# Side-chain substitutions in a minibinder against an Actinomycetes carrier domain

The target is a carrier domain-containing protein from Actinomycetes: MSELTTETPQPATAEVIEWLRGRVAAQTGRAAEEIAPDVPLNNYGLDSVYVLGLCAEIEDHYGIEVEPTIMWDNTSLAPLADALLPLIAAR

The starting design is an 86-residue helical minibinder: SDPAEEAIVRRIRRRLLANPEYARFLLRIIRRMLARGKSSEDILRFIFWVFDIDPDDFLDNSDDAERERLLYRIREMVKEIIEASQ

A model of the two together, with the target as the first chain:
Amino acid sequence: MSELTTETPQPATAEVIEWLRGRVAAQTGRAAEEIAPDVPLNNYGLDSVYVLGLCAEIEDHYGIEVEPTIMWDNTSLAPLADALLPLIAAR
Amino acid sequence: SDPAEEAIVRRIRRRLLANPEYARFLLRIIRRMLARGKSSEDILRFIFWVFDIDPDDFLDNSDDAERERLLYRIREMVKEIIEASQ
């Protein structure tokens, strides 16, 4: 039964951060290197309505369910990625 | 009462009409919270956070029936926006 599942590889934290950084860069029109993973997203002019859309993109991209309250506790990309890893692993 | 609820619904409607693509995502999340047994208070706190509305004014001054009524009005308004954007 060696090939019973085809699973998406579990991403490293850095890969999740880079994907998130790309989404923020696209939304803000900034270069990705301008998006620091430890800076709160509202410093880039992104409001909580955008956060709702980001949660939807995360769900669609990783195939997981994300409670939007995760964004209350994780306002920048690095802690958000750390919080997402267990959810991605458990899919 | 009704004037406070009307002001809240009007504020949310204005923000959603400026970004109608988010209405479908909002409805999906509200429905999921309901399916998981979240209270109307919990769901309204999430909605108020999304729309930058101070939750303490309304939530400290309302009962469960008023909270359920406001949530129902918000859900119906979100559905109307989704239907209008098709």
């Amino acid at each position: 039964m060696s090939e019973l599942t085809t699973e998406t590889p579990q991403p490293a934290t850095a890969e999740v951060i880079e994907w998130l950084r790309g989404r923020v860069a696209a939304q803000t029109g900034r270069a990705a290197e301008e998006i620091a993973p430890d800076v709160p997203l509202n410093n880039y002019g992104l409001d909580s309505v955008y956060v709702l859309g980001l949660c939807a993109e995360i769900e669609d991209h990783y195939g997981i369910e994300v409670e939007p309250t995760i964004m209350w506790d994780n306002t920048s990309l690095a802690p958000l990625a750390d919080a997402l890893l267990p959810l991605i692993a458990a899919r | 009462s009704d004037p406070a609820e009307e002001a809240i619904v009007r504020r949310i409607r204005r923000r959603l009409l400026a970004n109608p693509e988010y209405a479908r995502f909002l409805l999906r999340i509200i429905r999921r919270m309901l399916a998981r047994g979240k209270s109307s208070e919990d769901i309204l706190r999430f909605i108020f956070w999304v729309f930058d509305i101070d939750p303490d004014d309304f939530l400290d001054n309302s009962d469960d029936a008023e909270r359920e009524r406001l949530l129902y009005r918000i859900r119906e308004m979100v559905k109307e926006i989704i239907e209008a954007s098709q």

The target's site is a hydrophobic patch, including V49, Y50, L52, A56, P68 and W72, bordered by the acidic D47, E59, D60, E65 and E67. The binder covers the patch with helices 2 and 3 and meets the acidic rim with arginines.

None of these binders has been made or assayed; all structures and binding effects are computed. Each candidate carries one substitution in the working design, the best binder so far.

## 1. I29→Y

With I29→Y, the binder is predicted to bind more strongly than the starting design. In helix 2, isoleucine touches only target P68. Tyrosine keeps that contact, reaches target L52 and E59, and hydrogen-bonds to E59 and the backbone of A56. A long ring with a polar tip seems well suited to the boundary between patch and rim. Y29 is carried forward.

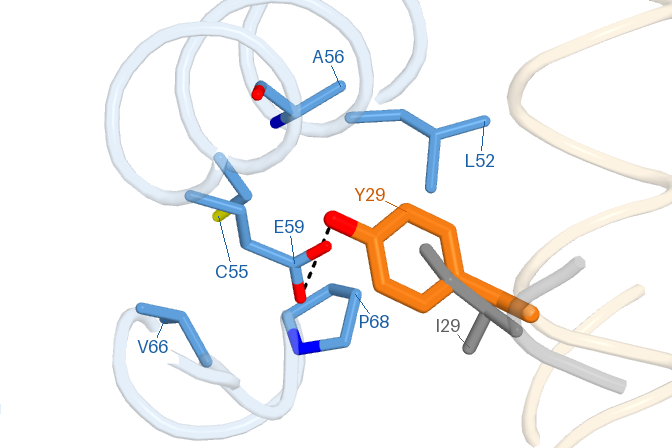
I29→Y, with the old side chain gray, the new one orange, and target residues including L52, A56, E59 and P68 blue. Dashes in these pictures mark polar contacts in a single prediction; the description keeps to bonds found in a majority of the models.

## 2. F46→W

In silico, F46→W improves affinity over the working design. The helix 3 phenylalanine rests on target L52 and P68. Tryptophan extends this to T69 and W72 and hydrogen-bonds to the P68 backbone, which phenylalanine's ring cannot do. These gains likely outweigh binder W49's lost contacts with target S48. W46 joins the working design.

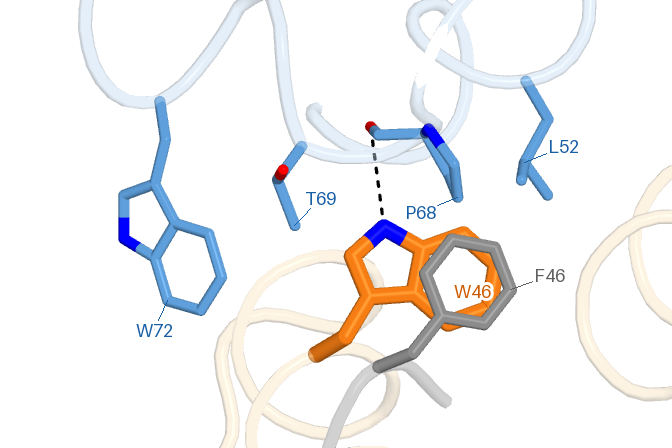
F46→W beside target L52, P68, T69 and W72.

## 3. D64→E

Relative to the working design, D64→E is expected to bind about the same. Neither acid makes a lasting target contact from helix 5, so the extra length presumably has nothing to act on. D64 stays.

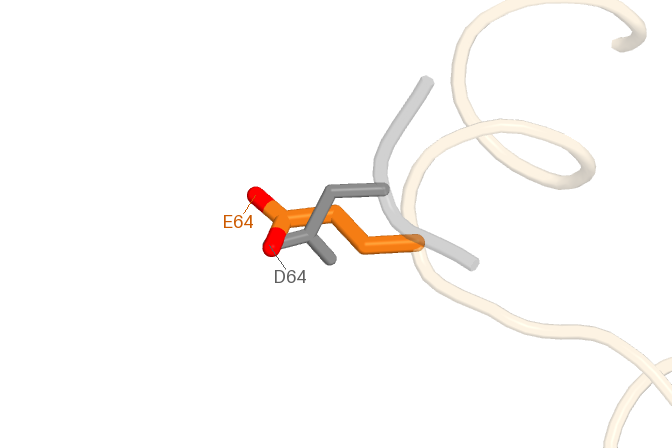
D64→E, with no target residue near enough to draw.

## 4. Y29→L

The Y29→L candidate has a computed affinity similar to the working design's. Leucine holds target P68 but gives up C55, E59 and tyrosine's hydrogen bonds. Binder F25 picks up target C55 and E59, which may compensate. Y29 is kept.

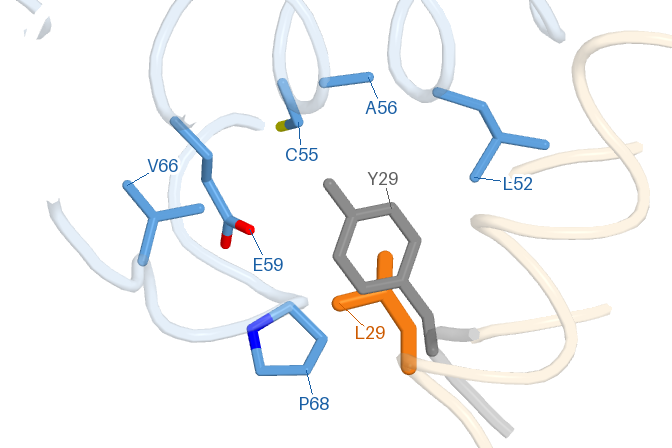
Y29→L among target C55, A56, E59 and P68.

## 5. L26→F

With L26→F, predicted binding is weaker than the working design's. The helix 2 leucine only grazes target L52, whereas phenylalanine settles against it. However, binder R32 loses its hydrogen bond to target V66, and binder W46 loses target W72. The bulkier ring may improve its own contact at the expense of others. L26 stays.

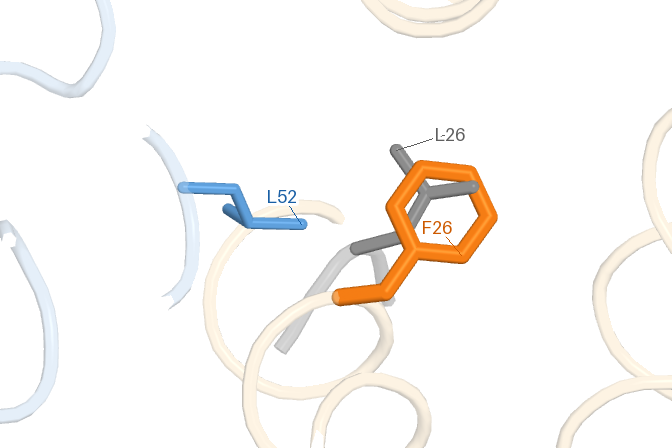
L26→F next to target L52.

## 6. F25→Y

Modelled affinity for F25→Y is on par with the working design. Both rings lie over target L52, G53 and A56 from helix 2, and the added hydroxyl makes no hydrogen bond to the target. The substitution is not adopted.

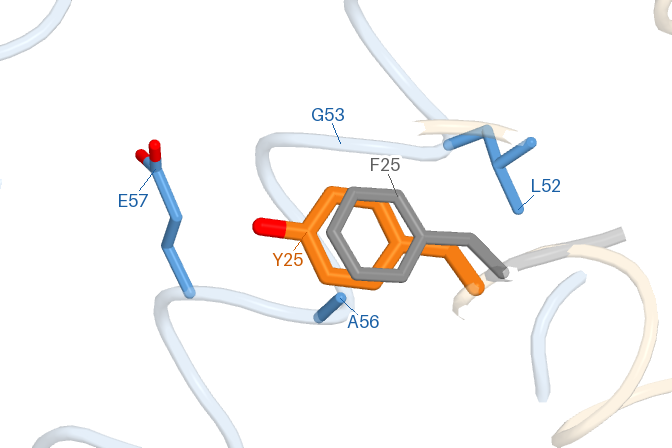
F25→Y over target L52, G53, A56 and E57.

## 7. W46→H

Relative to the working design, W46→H is predicted to bind far worse. Histidine still touches target P68 but loses L52, T69, W72 and the backbone hydrogen bond. The binder also shifts on the target, with its F25 leaving target L52 and A56. The large indole probably helps hold the binder in place, and W46 is kept.

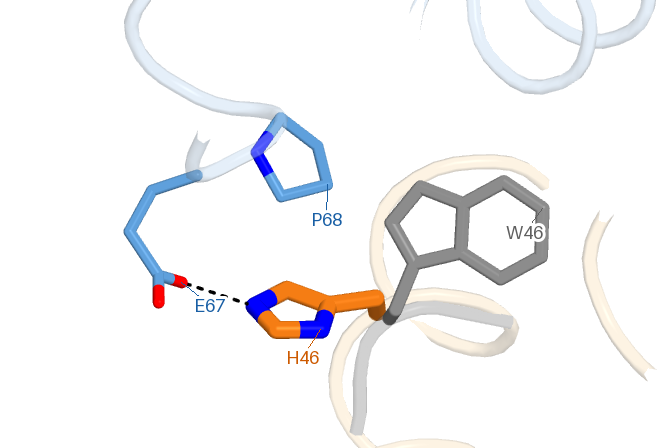
W46→H near target E67 and P68, with the old binder overlaid on the new pose.

## 8. Y29→I

For Y29→I, computed affinity is far lower than the working design's. Restoring isoleucine removes the hydrogen bonds and leaves only target P68 in contact. Leucine has the same limited reach, but here binder F25 does not take over target C55 and E59. Isoleucine's branching near the backbone may hinder that adjustment. Y29 stays.

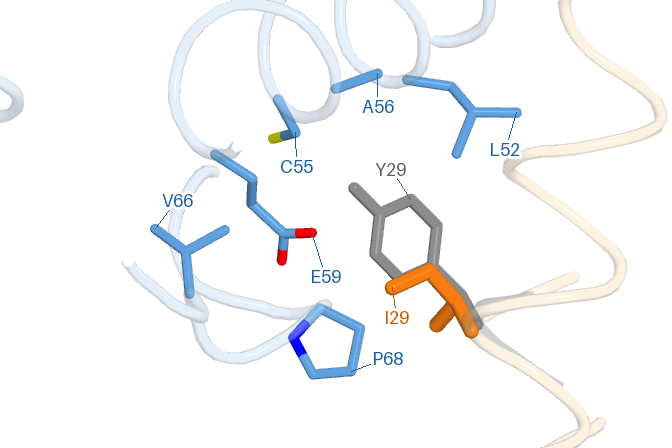
Y29→I facing target C55, A56, E59 and P68.

## 9. F51→I

With F51→I, the binder is expected to bind more weakly than the working design. Phenylalanine in helix 3 covers target V49, while isoleucine merely brushes S48. The shorter side chain apparently cannot reach this end of the hydrophobic patch. F51 is retained.

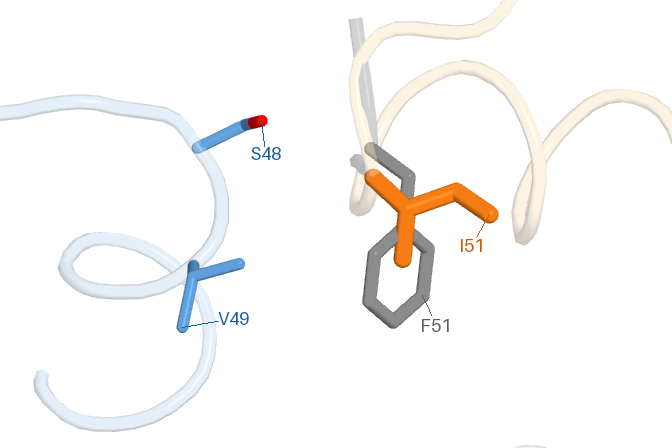
F51→I beside target S48 and V49.

## 10. R28→L

In silico, R28→L roughly matches the working design's affinity. Arginine in helix 2 forms a salt bridge with target E59, while leucine has no lasting target contact. Binder R32 also pairs with that glutamate, which may make this bridge dispensable. With no gain, R28 stays.

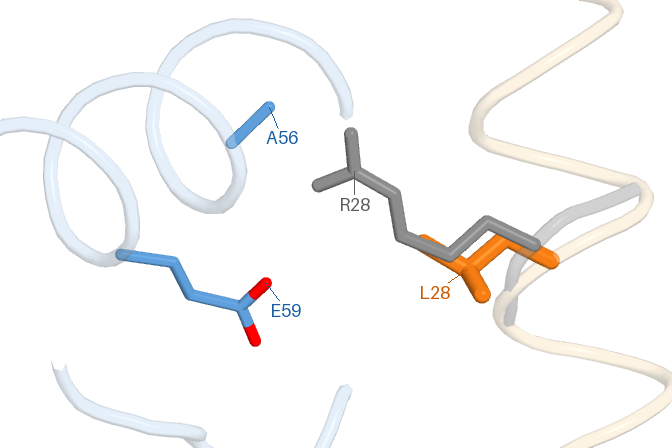
R28→L near target A56 and E59.

## 11. Y22→F

Relative to the working design, Y22→F is predicted to bind far worse. Both rings contact target V49 and Y50 from helix 2, so the local contacts do not explain why removing the hydroxyl costs so much. Binder W49 loses target V51 and M71, but any link is uncertain. Y22 is kept.

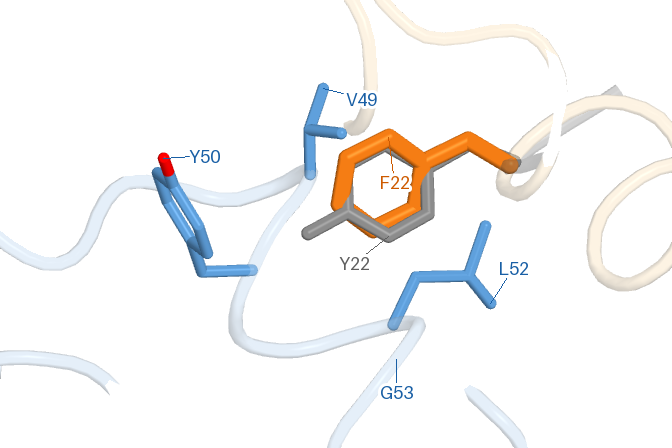
Y22→F against target V49, Y50, L52 and G53.

## 12. F25→I

The F25→I candidate has a modelled affinity similar to the working design's. Isoleucine lets go of target G53 but keeps L52 and A56, suggesting that this position does not need an aromatic ring. The working design is unchanged.

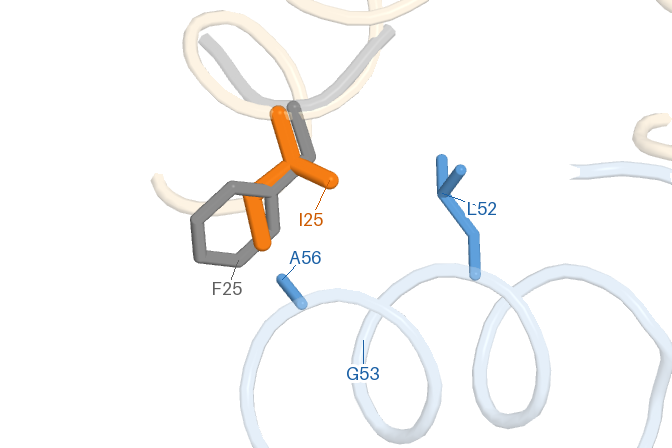
F25→I over target L52, G53 and A56.

## 13. R15→Q

With R15→Q, predicted binding is weaker than the working design's. Arginine reaches from helix 1 to form a salt bridge with target D47, whereas neutral glutamine only skims target V49. Unlike target E59, D47 has no other binder arginine paired with it, which may be why this loss matters. R15 stays.

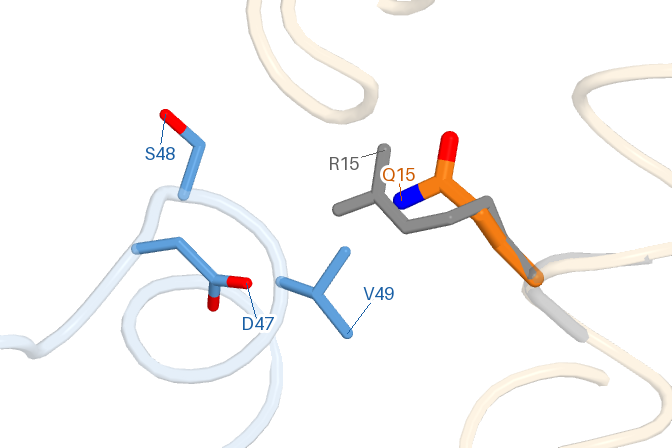
R15→Q near target D47, S48 and V49.

## 14. W46→L

Computed affinity declines from the working design with W46→L. Leucine keeps target P68, T69 and W72 but loses L52 and cannot hydrogen-bond to the P68 backbone. Hydrophobic contact seems to do part of tryptophan's job, consistent with a smaller penalty than histidine's. W46 is retained.

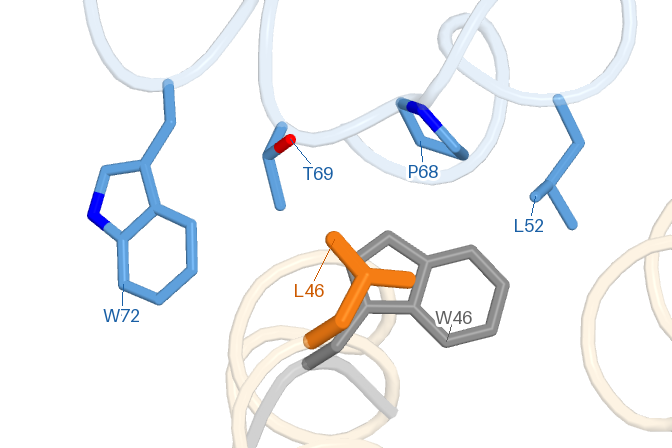
W46→L among target L52, P68, T69 and W72.

## 15. F25→M

Relative to the working design, F25→M is expected to bind about equally well. Flexible methionine covers target L52, G53 and A56 just as the ring does, so this surface appears to accept varied shapes. The substitution is not carried forward.

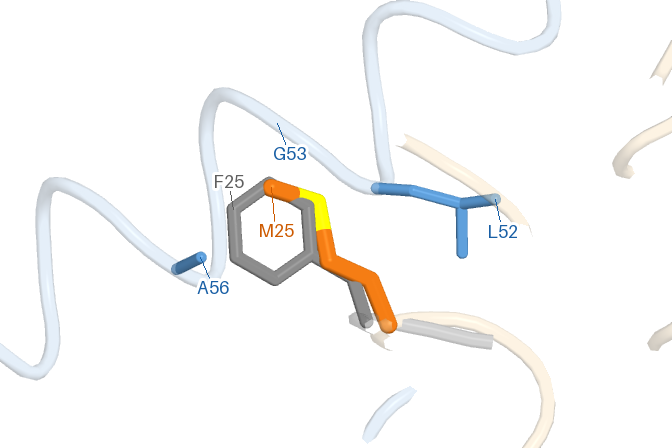
F25→M beside target L52, G53 and A56.

## 16. R32→W

For R32→W, predicted affinity is lower than the working design's. The helix 2 arginine pairs with target E59, touches E65 and hydrogen-bonds to the V66 backbone. Tryptophan lies against target E65, E67 and P68 without those polar bonds. This acidic edge likely favors positive charge over bulk, and R32 stays.

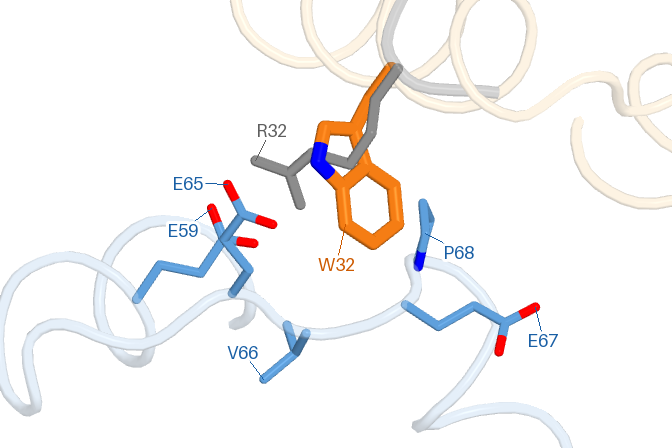
R32→W with target E59, E65, V66, E67 and P68.

## 17. Y29→H

With Y29→H, modelled binding is far weaker than the working design's. Histidine touches only target P68, losing C55, E59 and the hydrogen bonds, and nothing is gained elsewhere. Its ring is probably too short to stand in for tyrosine. Y29 is kept.

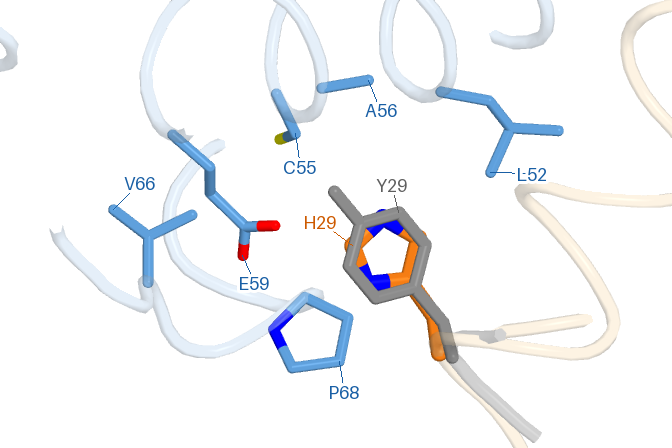
Y29→H facing target C55, A56, E59 and P68.

## 18. M33→L

In silico, M33→L lowers affinity relative to the working design. Methionine reaches target P68 from helix 2, while leucine makes no lasting target contact. The longer, unbranched chain seems necessary to span the gap. M33 stays.

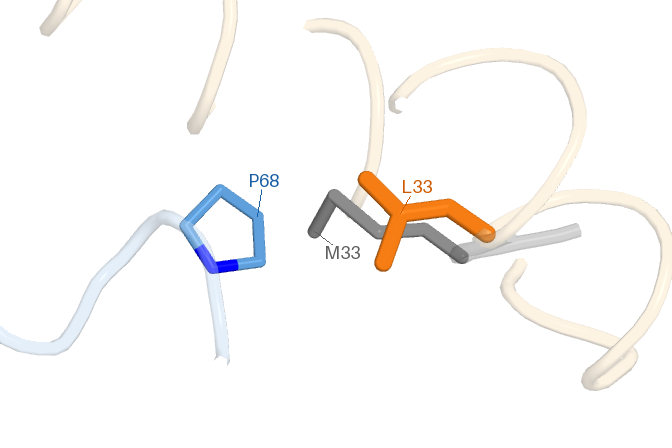
M33→L near target P68.

## 19. F25→H

Relative to the working design, F25→H is predicted to bind better. Histidine keeps target L52 and A56 and releases G53, while binder Y22 gains target L52. That gain also appears with methionine at position 25, without benefit, so the contacts leave the improvement unexplained. H25 is carried forward.

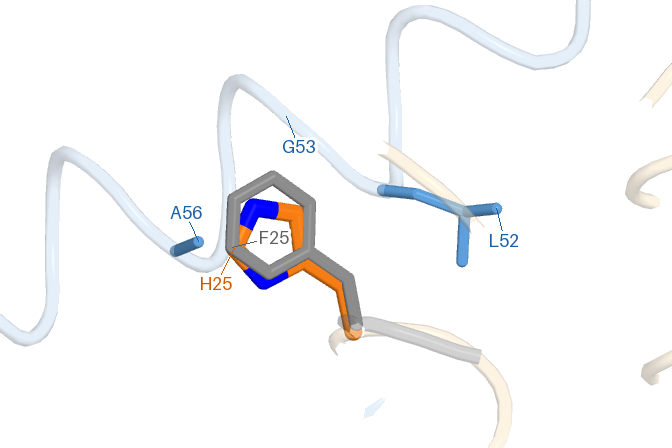
F25→H over target L52, G53 and A56.

## The final design and what the target wants

The best design combines I29→Y, F46→W and F25→H. It is predicted to bind far better than the starting design, and its interface is modelled with confidence.

Its sequence is: SDPAEEAIVRRIRRRLLANPEYARHLLRYIRRMLARGKSSEDILRWIFWVFDIDPDDFLDNSDDAERERLLYRIREMVKEIIEASQ

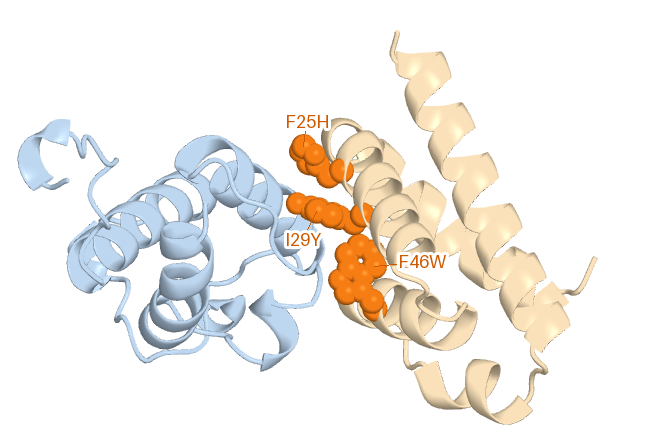
The final complex, with the target pale blue, the binder pale orange, and the substituted side chains H25, Y29 and W46 as orange spheres.

The predictions favor large aromatics that both cover the hydrophobic patch and hydrogen-bond to the target: binder W46 at target P68, T69 and W72, and binder Y29 at target A56 and E59. Leucine is a comparable alternative at 29, but isoleucine and histidine are not, and every smaller residue tried at 46 fares worse.

Around these, the models prefer binder Y22, hydroxyl included, and F51 by target V49, binder M33 on target P68, and leucine over phenylalanine at 26. Position 25 tolerates several side chains, with histidine the best of those tried.

At the acidic rim, the predictions favor arginine at 15, facing target D47, and at 32, facing target E59, while the charge at 28 is optional. The changes to avoid are shortening side chains that must reach the patch, giving up the R15 or R32 salt bridge, and adding bulk that gains a local contact while disturbing others.